An aspartate on a helix, close to an arginine in a nearby loop, marks the binding site on the target, a halobacterial output domain-containing protein from a Chloroflexota bacterium. The binder is a 123-residue nanobody (VHH), numbered sequentially rather than by an antibody scheme.

Target sequence: MFHYERESRTTHSECYVVENESGSRARVDLHYASPLVYATLCVPESWAEEDVQDVIADVDDRYALTADPLRDDLIVTVWRGQEVGVYSQEDGGADD

Starting binder sequence: QVQLVESGGGLVQAGGSLRLSCAASGATDNLFAMTWFRQAPGKEREFVAAVNRSGDSTTYLPSVKGRFTISRDNAKNTVYLQMSSLKPEDTAVYYCGGRVLDLGERIRIRQYWGQGTQVTVSS

A model of the two together, with the target as the first chain:
Amino acid sequence: MFHYERESRTTHSECYVVENESGSRARVDLHYASPLVYATLCVPESWAEEDVQDVIADVDDRYALTADPLRDDLIVTVWRGQEVGVYSQEDGGADD
Amino acid sequence: QVQLVESGGGLVQAGGSLRLSCAASGATDNLFAMTWFRQAPGKEREFVAAVNRSGDSTTYLPSVKGRFTISRDNAKNTVYLQMSSLKPEDTAVYYCGGRVLDLGERIRIRQYWGQGTQVTVSS
């Protein structure tokens, strides 16, 4: 069982954090480029191939189906890894 | 490759019912969501209903919710669309869709389509 939390959404893209029952986290970024949808999925090394396939199917069912129901293919690039950090332009302790 | 063959279309009076079937054959081991779409003359194809792989989650076009029911029989690789309280606006060619996980050179979920079956609702 996976939990999905949206981090961002634009007119043509969505980003989600995927969490399993033990709190381990993956990330999926979707790009809607009709007639195709491109997904980048980054999963921890510990997740089995079956878990990866389940997440791919869930993402298509939950999000891509309604966002572009007439798409030809959902193309998935899968990486193994974990988030190292979140970096932003607010470095240096901005005054506000 | 996956082949999808629709059946069950026809002519029906308003208020009537039809049951559409779509049988999937070929490389169906990774057949995930199955869908129904429709296309009326001069209009773009539109989504009607979807059912996930296990059959426990369904999604409907708002205008058909409560009148149409999608279901699937995974032993037969067949999806059904039970249509009731049909209206002239439901007249269209109905297309079956299938989404297949392909683990070839690139991982993709491919969308396959049937040839369509005509549904005509007369007043």
């Amino acid at each position: 069982m996976f939990h999905y939390e949206r981090e961002s959404r634009t007119t043509h893209s969505e980003c989600y954090v995927v969490e399993n029952e033990s709190g381990s986290r993956a990330r999926v970024d979707l790009h809607y480029a009709s007639p195709l949808v491109y997904a980048t999925l980054c999963v921890p090394e510990s997740w089995a191939e079956e878990d990866v396939q389940d997440v791919i199917a869930d993402v298509d069912d939950r999000y891509a189906l309604t966002a572009d129901p007439l798409r030809d293919d959902l193309i998935v690039t899968v990486w193994r890894g974990q988030e190292v950090g979140v970096y932003s332009q607010e470095d240096g302790g901005a005054d506000d | 490759q996956v082949q999808l063959v629709e059946s069950g279309g026809g002519l029906v009076q308003a208020g009537g019912s039809l049951r559409l079937s779509c049988a999937a054959s070929g490389a169906t081991d990774n057949l995930f969501a199955m869908t129904w779409f429709r296309q009326a003359p001069g209009k773009e194809r539109e989504f009607v209903a979807a059912v996930n792989r296990s059959g426990d989650s369904t999604t409907y076009l708002p205008s058909v919710k409560g009148r149409f029911t999608i279901s699937r029989d995974n032993a037969k690789n067949t999806v059904y669309l039970q249509m009731s309280s049909l209206k002239p606006e439901d007249t269209a060619v109905y297309y079956c869709g299938g989404r297949v996980l392909d683990l070839g050179e690139r991982i993709r979920i491919r969308q396959y389509w049937g040839q369509g079956t005509q549904v005509t609702v007369s007043s």

That aspartate, target Asp60, forms a salt bridge with binder Arg99 in CDR3. Further along CDR3, the backbone pairs with a target strand at Leu74 and Val76, while the framework covers target Leu65, Pro69 and Leu70. All structures and the effects of all changes are computed predictions, not measurements. Each design is compared with the parent sequence, the best one up to that point, and residues belong to the binder unless marked as the target's.

## Design 1: R108Y

Arg108 in CDR3 forms a salt bridge with target Asp73 and rests on target Ile75. If the binder is changed by R108Y, it is predicted to bind less strongly, so the starting sequence stays. Tyr108 keeps the Ile75 contact and Arg110 takes over the salt bridge, but Gln111 loses its backbone hydrogen bond with target Asp72. This rearrangement may be unfavorable in the present background.

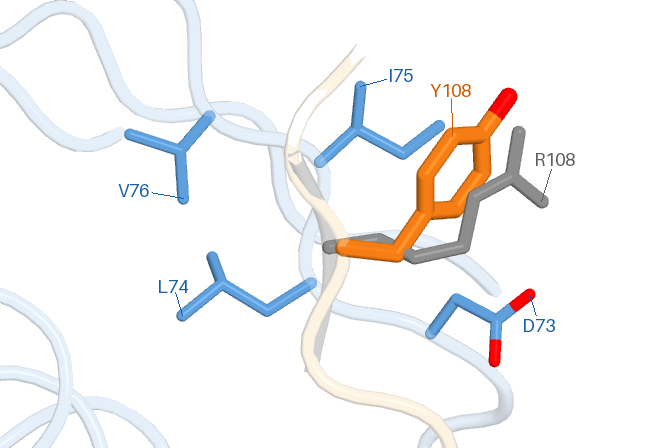
R108Y near target Asp73 and Ile75, with the old side chain in gray, the new one in orange and target residues in blue. Throughout, dashed lines are the polar contacts of just the one model drawn; the text follows the consensus of the predictions, so the two can differ.

## Design 2: F32R

Phe32 in CDR1 lies against target Ala57. F32R is predicted to make the nanobody a tighter binder than the parent sequence, and the change is carried forward. Arg32 retains that contact and adds a salt bridge with target Asp54, suggesting that a long, positive side chain suits this acidic helix.

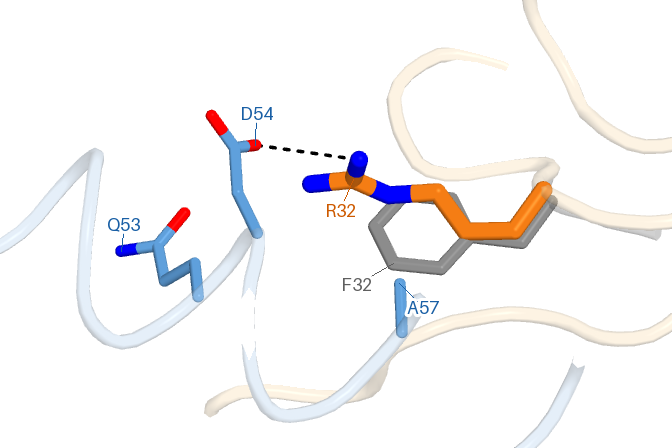
F32R beside target Gln53, Asp54 and Ala57.

## Design 3: S57W

Ser57 in CDR2 has no lasting contact with the target. Carrying S57W, the binder is expected to bind better than the parent sequence, and the change is kept. Trp57 lies against target Asp61 and Arg62, and Arg53 gains a salt bridge with target Asp54. The broad indole ring probably covers surface that serine cannot reach.

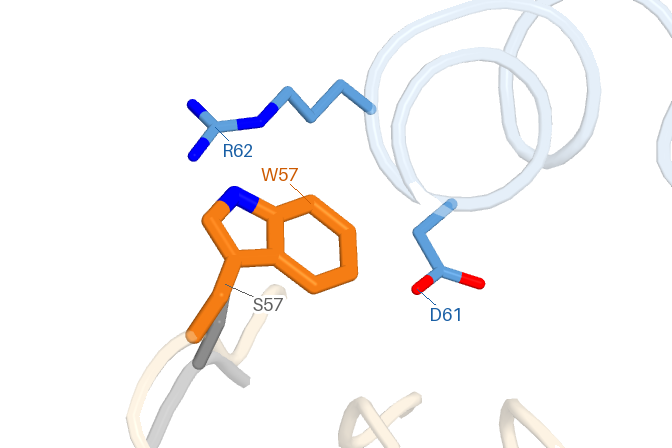
S57W with target Asp61 and Arg62.

## Design 4: R99K

Besides pairing with target Asp60, Arg99 touches target Leu65 and hydrogen-bonds to the backbone of target Pro69, near the like charge of target Arg71. The R99K variant is predicted to show much weaker binding than the parent sequence, and is set aside. Lys99 keeps the salt bridge but not the hydrogen bond, and Arg53 and Ile109 each lose a polar contact. Charge alone seems insufficient, perhaps because only arginine's branched tip can engage acid and backbone together.

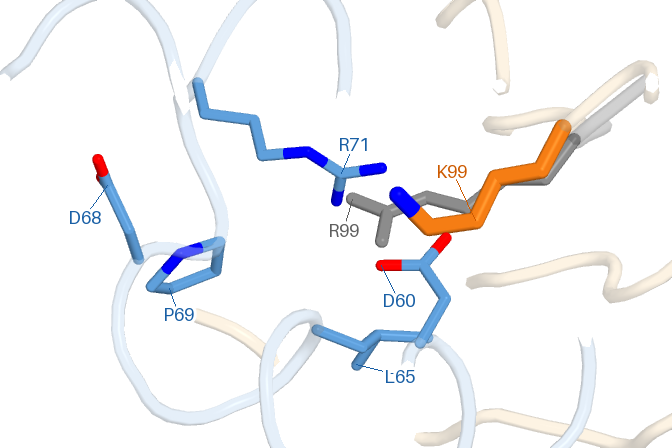
R99K among target Asp60, Leu65, Pro69 and Arg71.

## Design 5: R110W

Arg110 in CDR3 only grazes target Asp73. Carrying R110W, the binder forms a modelled interaction far weaker than that of the parent sequence, so arginine stays. Trp110 settles against Asp73 and neighboring residues gain packing, while Arg53 loses its salt bridge. The contacts hardly explain so large a drop, although removing positive charge beside an acidic loop may contribute.

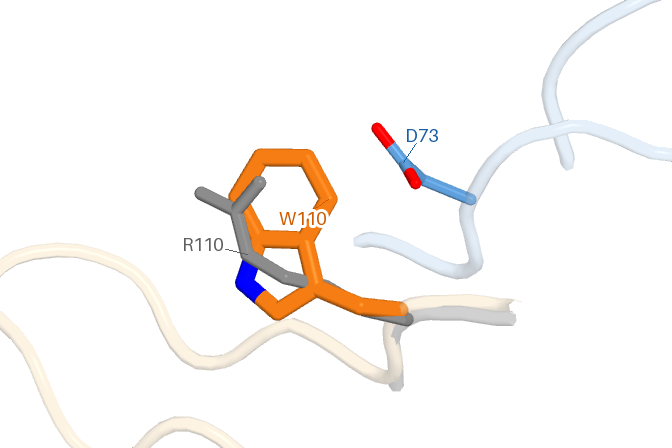
R110W next to target Asp73.

## Design 6: W57K

Trp57 covers target Asp61 and Arg62. If changed by W57K, the binder is predicted to hold the target less strongly, and tryptophan is retained. Lys57 scarcely reaches either residue, and the Arg53 salt bridge disappears. A flexible chain is probably a poor substitute for the flat ring.

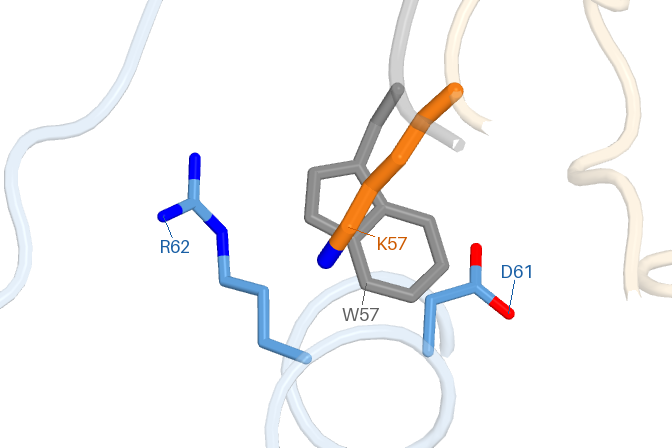
W57K beside target Asp61 and Arg62.

## Design 7: D102Y and R108Y

In CDR3, Asp102 makes no stable target contact, while Arg108 pairs with target Asp73. D102Y with R108Y is expected to yield a tighter binder, and both enter the parent sequence. Tyr108 rests on target Ile75, Arg110 packs against Asp73 and forms a salt bridge with it, and Arg53 loses its own. Tyr102 has no steady partner. R108Y alone was unfavorable in an earlier background, so the gain may depend on Tyr102 or on the intervening changes; the contacts do not settle this.

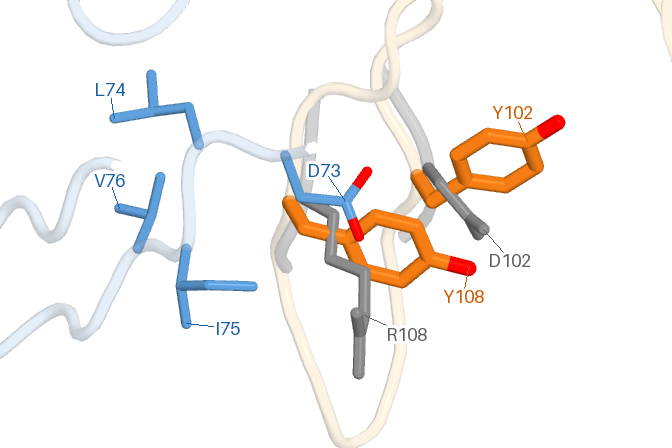
R108Y and D102Y, with target Asp73, Leu74, Ile75 and Val76.

## Design 8: A33P and R110A

Ala33 in CDR1 lightly brushes target Asp61 and Leu65, and Arg110 now pairs with target Asp73. Carrying A33P and R110A, the binder is expected to bind far worse than the parent sequence, and neither is kept. No reliable binding arrangement emerges, so new contacts cannot be read. Proline may distort CDR1 and alanine cannot form the salt bridge, but their effects are not separable.

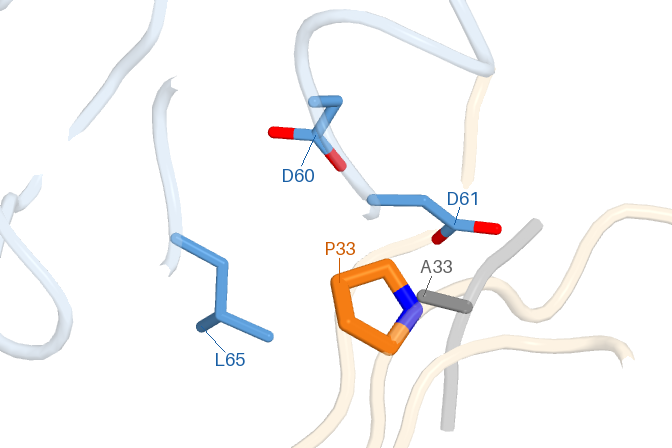
A33P near target Asp60, Asp61 and Leu65.

## Design 9: N52H

Asn52 in CDR2 is in marginal contact with target Asp61. The N52H variant is predicted to bind more weakly than the parent sequence, and is dropped. His52 nevertheless hydrogen-bonds to target Asp58 and Asp61 and leans on the latter. These added contacts leave the result unexplained.

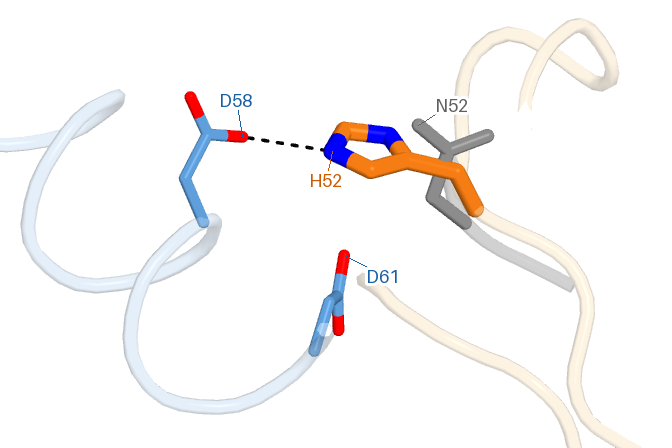
N52H with target Asp58 and Asp61.

## Design 10: R99G and L101T

Arg99 links target Asp60 to the backbone of target Pro69, and Leu101 in CDR3 lies on target Gln53. With R99G and L101T, the computed interaction is much weaker than that of the parent sequence, which stands. Neither new residue holds a target contact, and framework Phe47 parts from target Leu65 and Pro69. Loss of the arginine is a plausible cause, given R99K, though L101T may add to it.

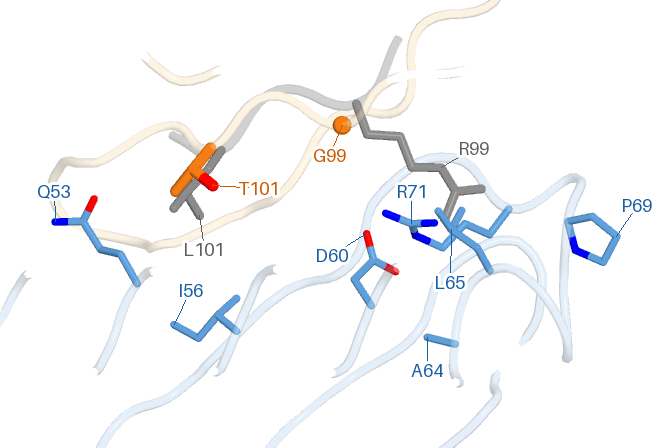
R99G and L101T near target Gln53, Asp60, Leu65 and Pro69.

## Design 11: L103R and I109A

In CDR3, Leu103 touches target Gln53, while Ile109 sits against target Ile56, Asp60 and Leu74, its backbone bonding to target Arg71 and Leu74. If the binder receives L103R and I109A, it is predicted to bind less strongly, and the pair is discarded. Arg103 forms a salt bridge with target Glu49, but Ala109 keeps only the backbone bond to Leu74. The lost packing may outweigh the new charge pair.

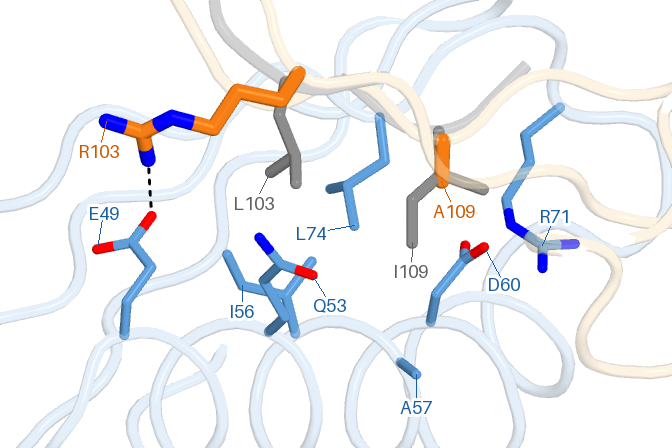
I109A and L103R with target Glu49, Gln53, Ile56, Asp60 and Leu74.

## Design 12: I109E and Q111Y

Ile109 lies between the target's helix and strand, and Gln111 in CDR3 shares a backbone hydrogen bond with target Asp72. I109E with Q111Y is expected to make a far looser binder, leaving the parent sequence in place. Glu109 pairs with target Arg71 but approaches target Asp60 and Asp73, while Tyr111 hydrogen-bonds to the target loop's backbone. The binder shifts, and Arg32 loses its hold on the helix. Repulsion among the acids is a reasonable, though unisolated, cause.

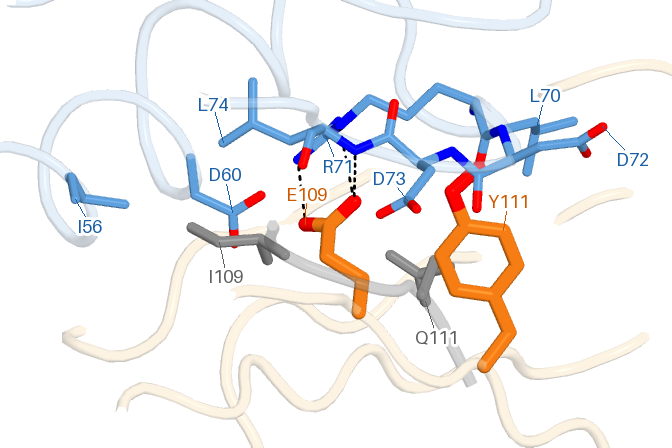
I109E and Q111Y among target Asp60, Arg71, Asp72 and Asp73.

## Design 13: I107V

Ile107 in CDR3 meets target Val76 through both packing and a backbone hydrogen bond. Carrying I107V, the binder is expected to bind about as well as the parent sequence, which is left unchanged. Val107 preserves both contacts, so the extra methyl group of isoleucine appears dispensable.

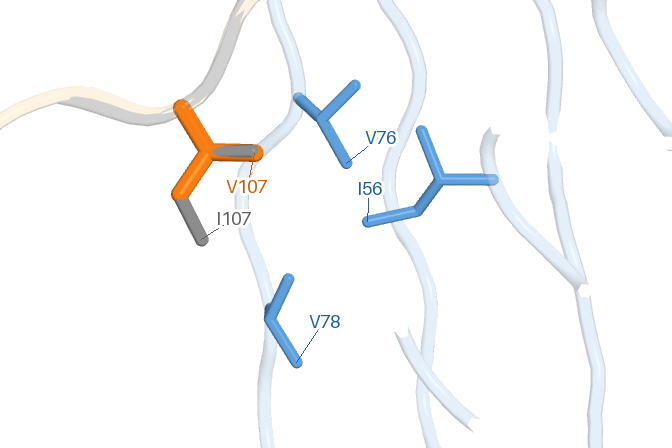
I107V beside target Ile56, Val76 and Val78.

## Design 14: L101Q and R110M

Leu101 rests on target Gln53, and Arg110 pairs with target Asp73. The variant with L101Q and R110M is expected to show far weaker binding than the parent sequence, and is not adopted. Gln101 stays on Gln53 and bonds to its backbone, but Met110 only skims target Asp72 and Asp73, and Ile107 loses its packing on target Val76. A need for positive charge at position 110 would fit all the replacements seen there.

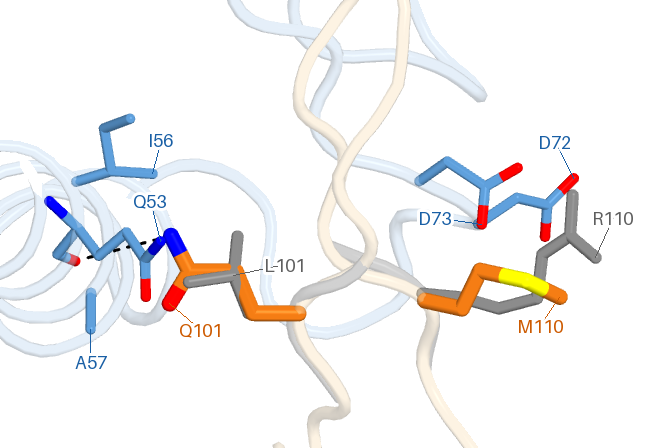
L101Q and R110M with target Gln53, Asp72 and Asp73.

## Design 15: R99K and L101Y

Arg99 engages target Asp60, Leu65 and Pro69, while Leu101 contacts target Gln53. Carrying R99K and L101Y, the binder forms a predicted interaction much weaker than that of the parent sequence, and both are rejected. Lys99 pairs with target Asp60 and Asp61 but misses the loop backbone. Tyr101 bonds to the backbone of Gln53, and Arg32 trades its salt bridge for a hydrogen bond to that same residue. As with R99K alone, salt bridges apparently cannot replace arginine's link to the loop.

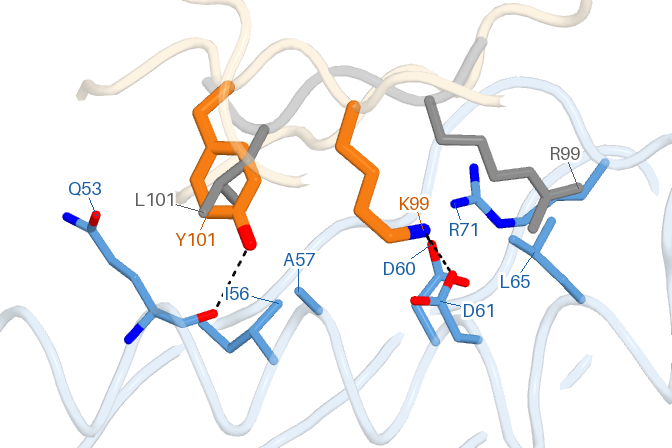
R99K and L101Y near target Gln53, Asp60, Asp61 and Arg71.

## Design 16: R32L and W57I

Arg32 contacts target Asp54 and Ala57, and Trp57 covers target Asp61 and Arg62. If changed by R32L and W57I, the binder is expected to bind less strongly, so neither is carried forward. Leu32 keeps only the contact with target Ala57, and Ile57 finds no steady partner. The decline probably reflects loss of the salt bridge and ring packing gained earlier, in unknown shares.

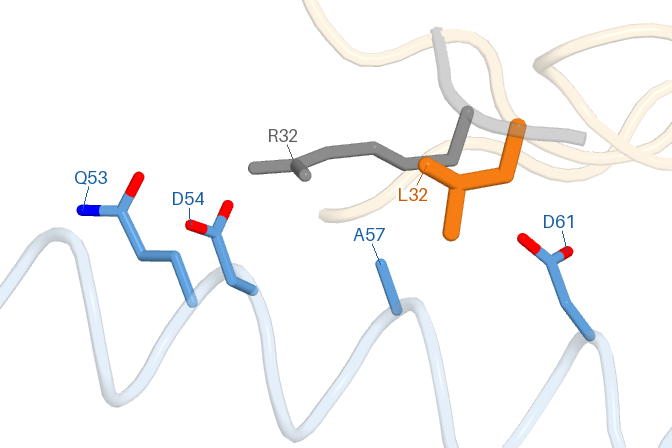
R32L beside target Gln53, Asp54, Ala57 and Asp61.

## Design 17: L103D and I109T

Leu103 lies on target Gln53, and the Ile109 side chain meets target Ile56, Asp60 and Leu74. L103D with I109T is predicted to make a tighter binder than the parent sequence, and both are kept. Asp103 hydrogen-bonds to Gln53, and Thr109 to Asp60 while preserving the backbone pairing with Leu74. Arg32 gains a hydrogen bond to target Gln53, and Arg99 one to the backbone of target Arg71. These polar contacts seem to outweigh some lost packing, although neither change can be credited alone.

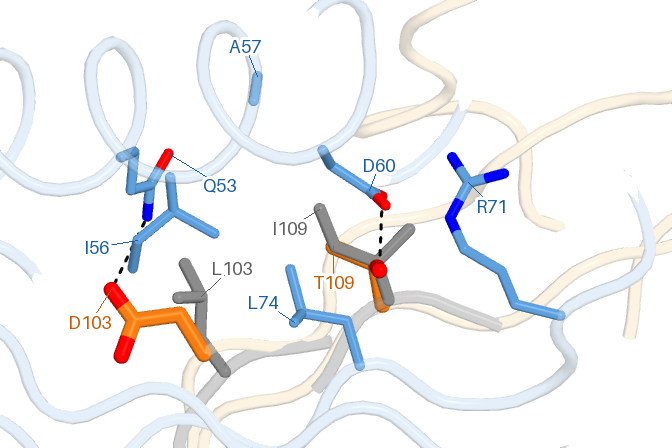
I109T and L103D with target Gln53, Asp60, Arg71 and Leu74.

## The resulting binder and the target's preferences

Design 17 is the best overall, with a confidently modelled interface and predicted binding far stronger than at the start. It carries F32R, S57W, D102Y, L103D, R108Y and I109T.

Final binder sequence: QVQLVESGGGLVQAGGSLRLSCAASGATDNLRAMTWFRQAPGKEREFVAAVNRSGDWTTYLPSVKGRFTISRDNAKNTVYLQMSSLKPEDTAVYYCGGRVLYDGERIYTRQYWGQGTQVTVSS

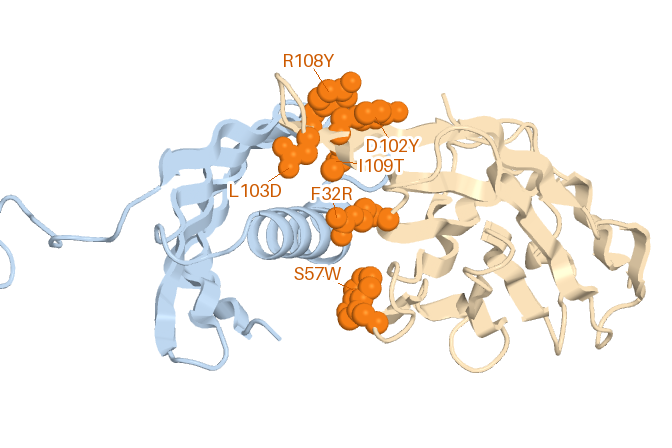
The whole final complex, with the target in pale blue, the binder in pale orange and side chains that differ from the start as orange spheres.

The predictions favor arginines facing the target's acids: Arg32 at target Asp54, Arg110 at target Asp73, and Arg99 between target Asp60 and the loop backbone. They also favor a broad aromatic ring at position 57, over target Asp61 and Arg62. Along the target strand, positions 107 and 109 supply backbone hydrogen bonds, with isoleucine or valine serving about equally at 107. The hydrogen-bonding side chains of Thr109 and Asp103 are favored as a pair. Tyr102 and Tyr108 are likewise supported only together, and neither holds a steady contact in the final complex. Nonpolar packing comes from Leu101 on target Gln53 and Ile56, and from framework Phe37, Phe47 and Trp113 over the patch of target Leu65, Pro69 and Leu70.

The predictions disfavor replacing Arg99, even with lysine, removing the charge at 110, exchanging Trp57 for a smaller chain, or placing histidine at 52. On the less direct evidence of paired changes, proline at 33 and alanine or glutamate at 109 are also best avoided.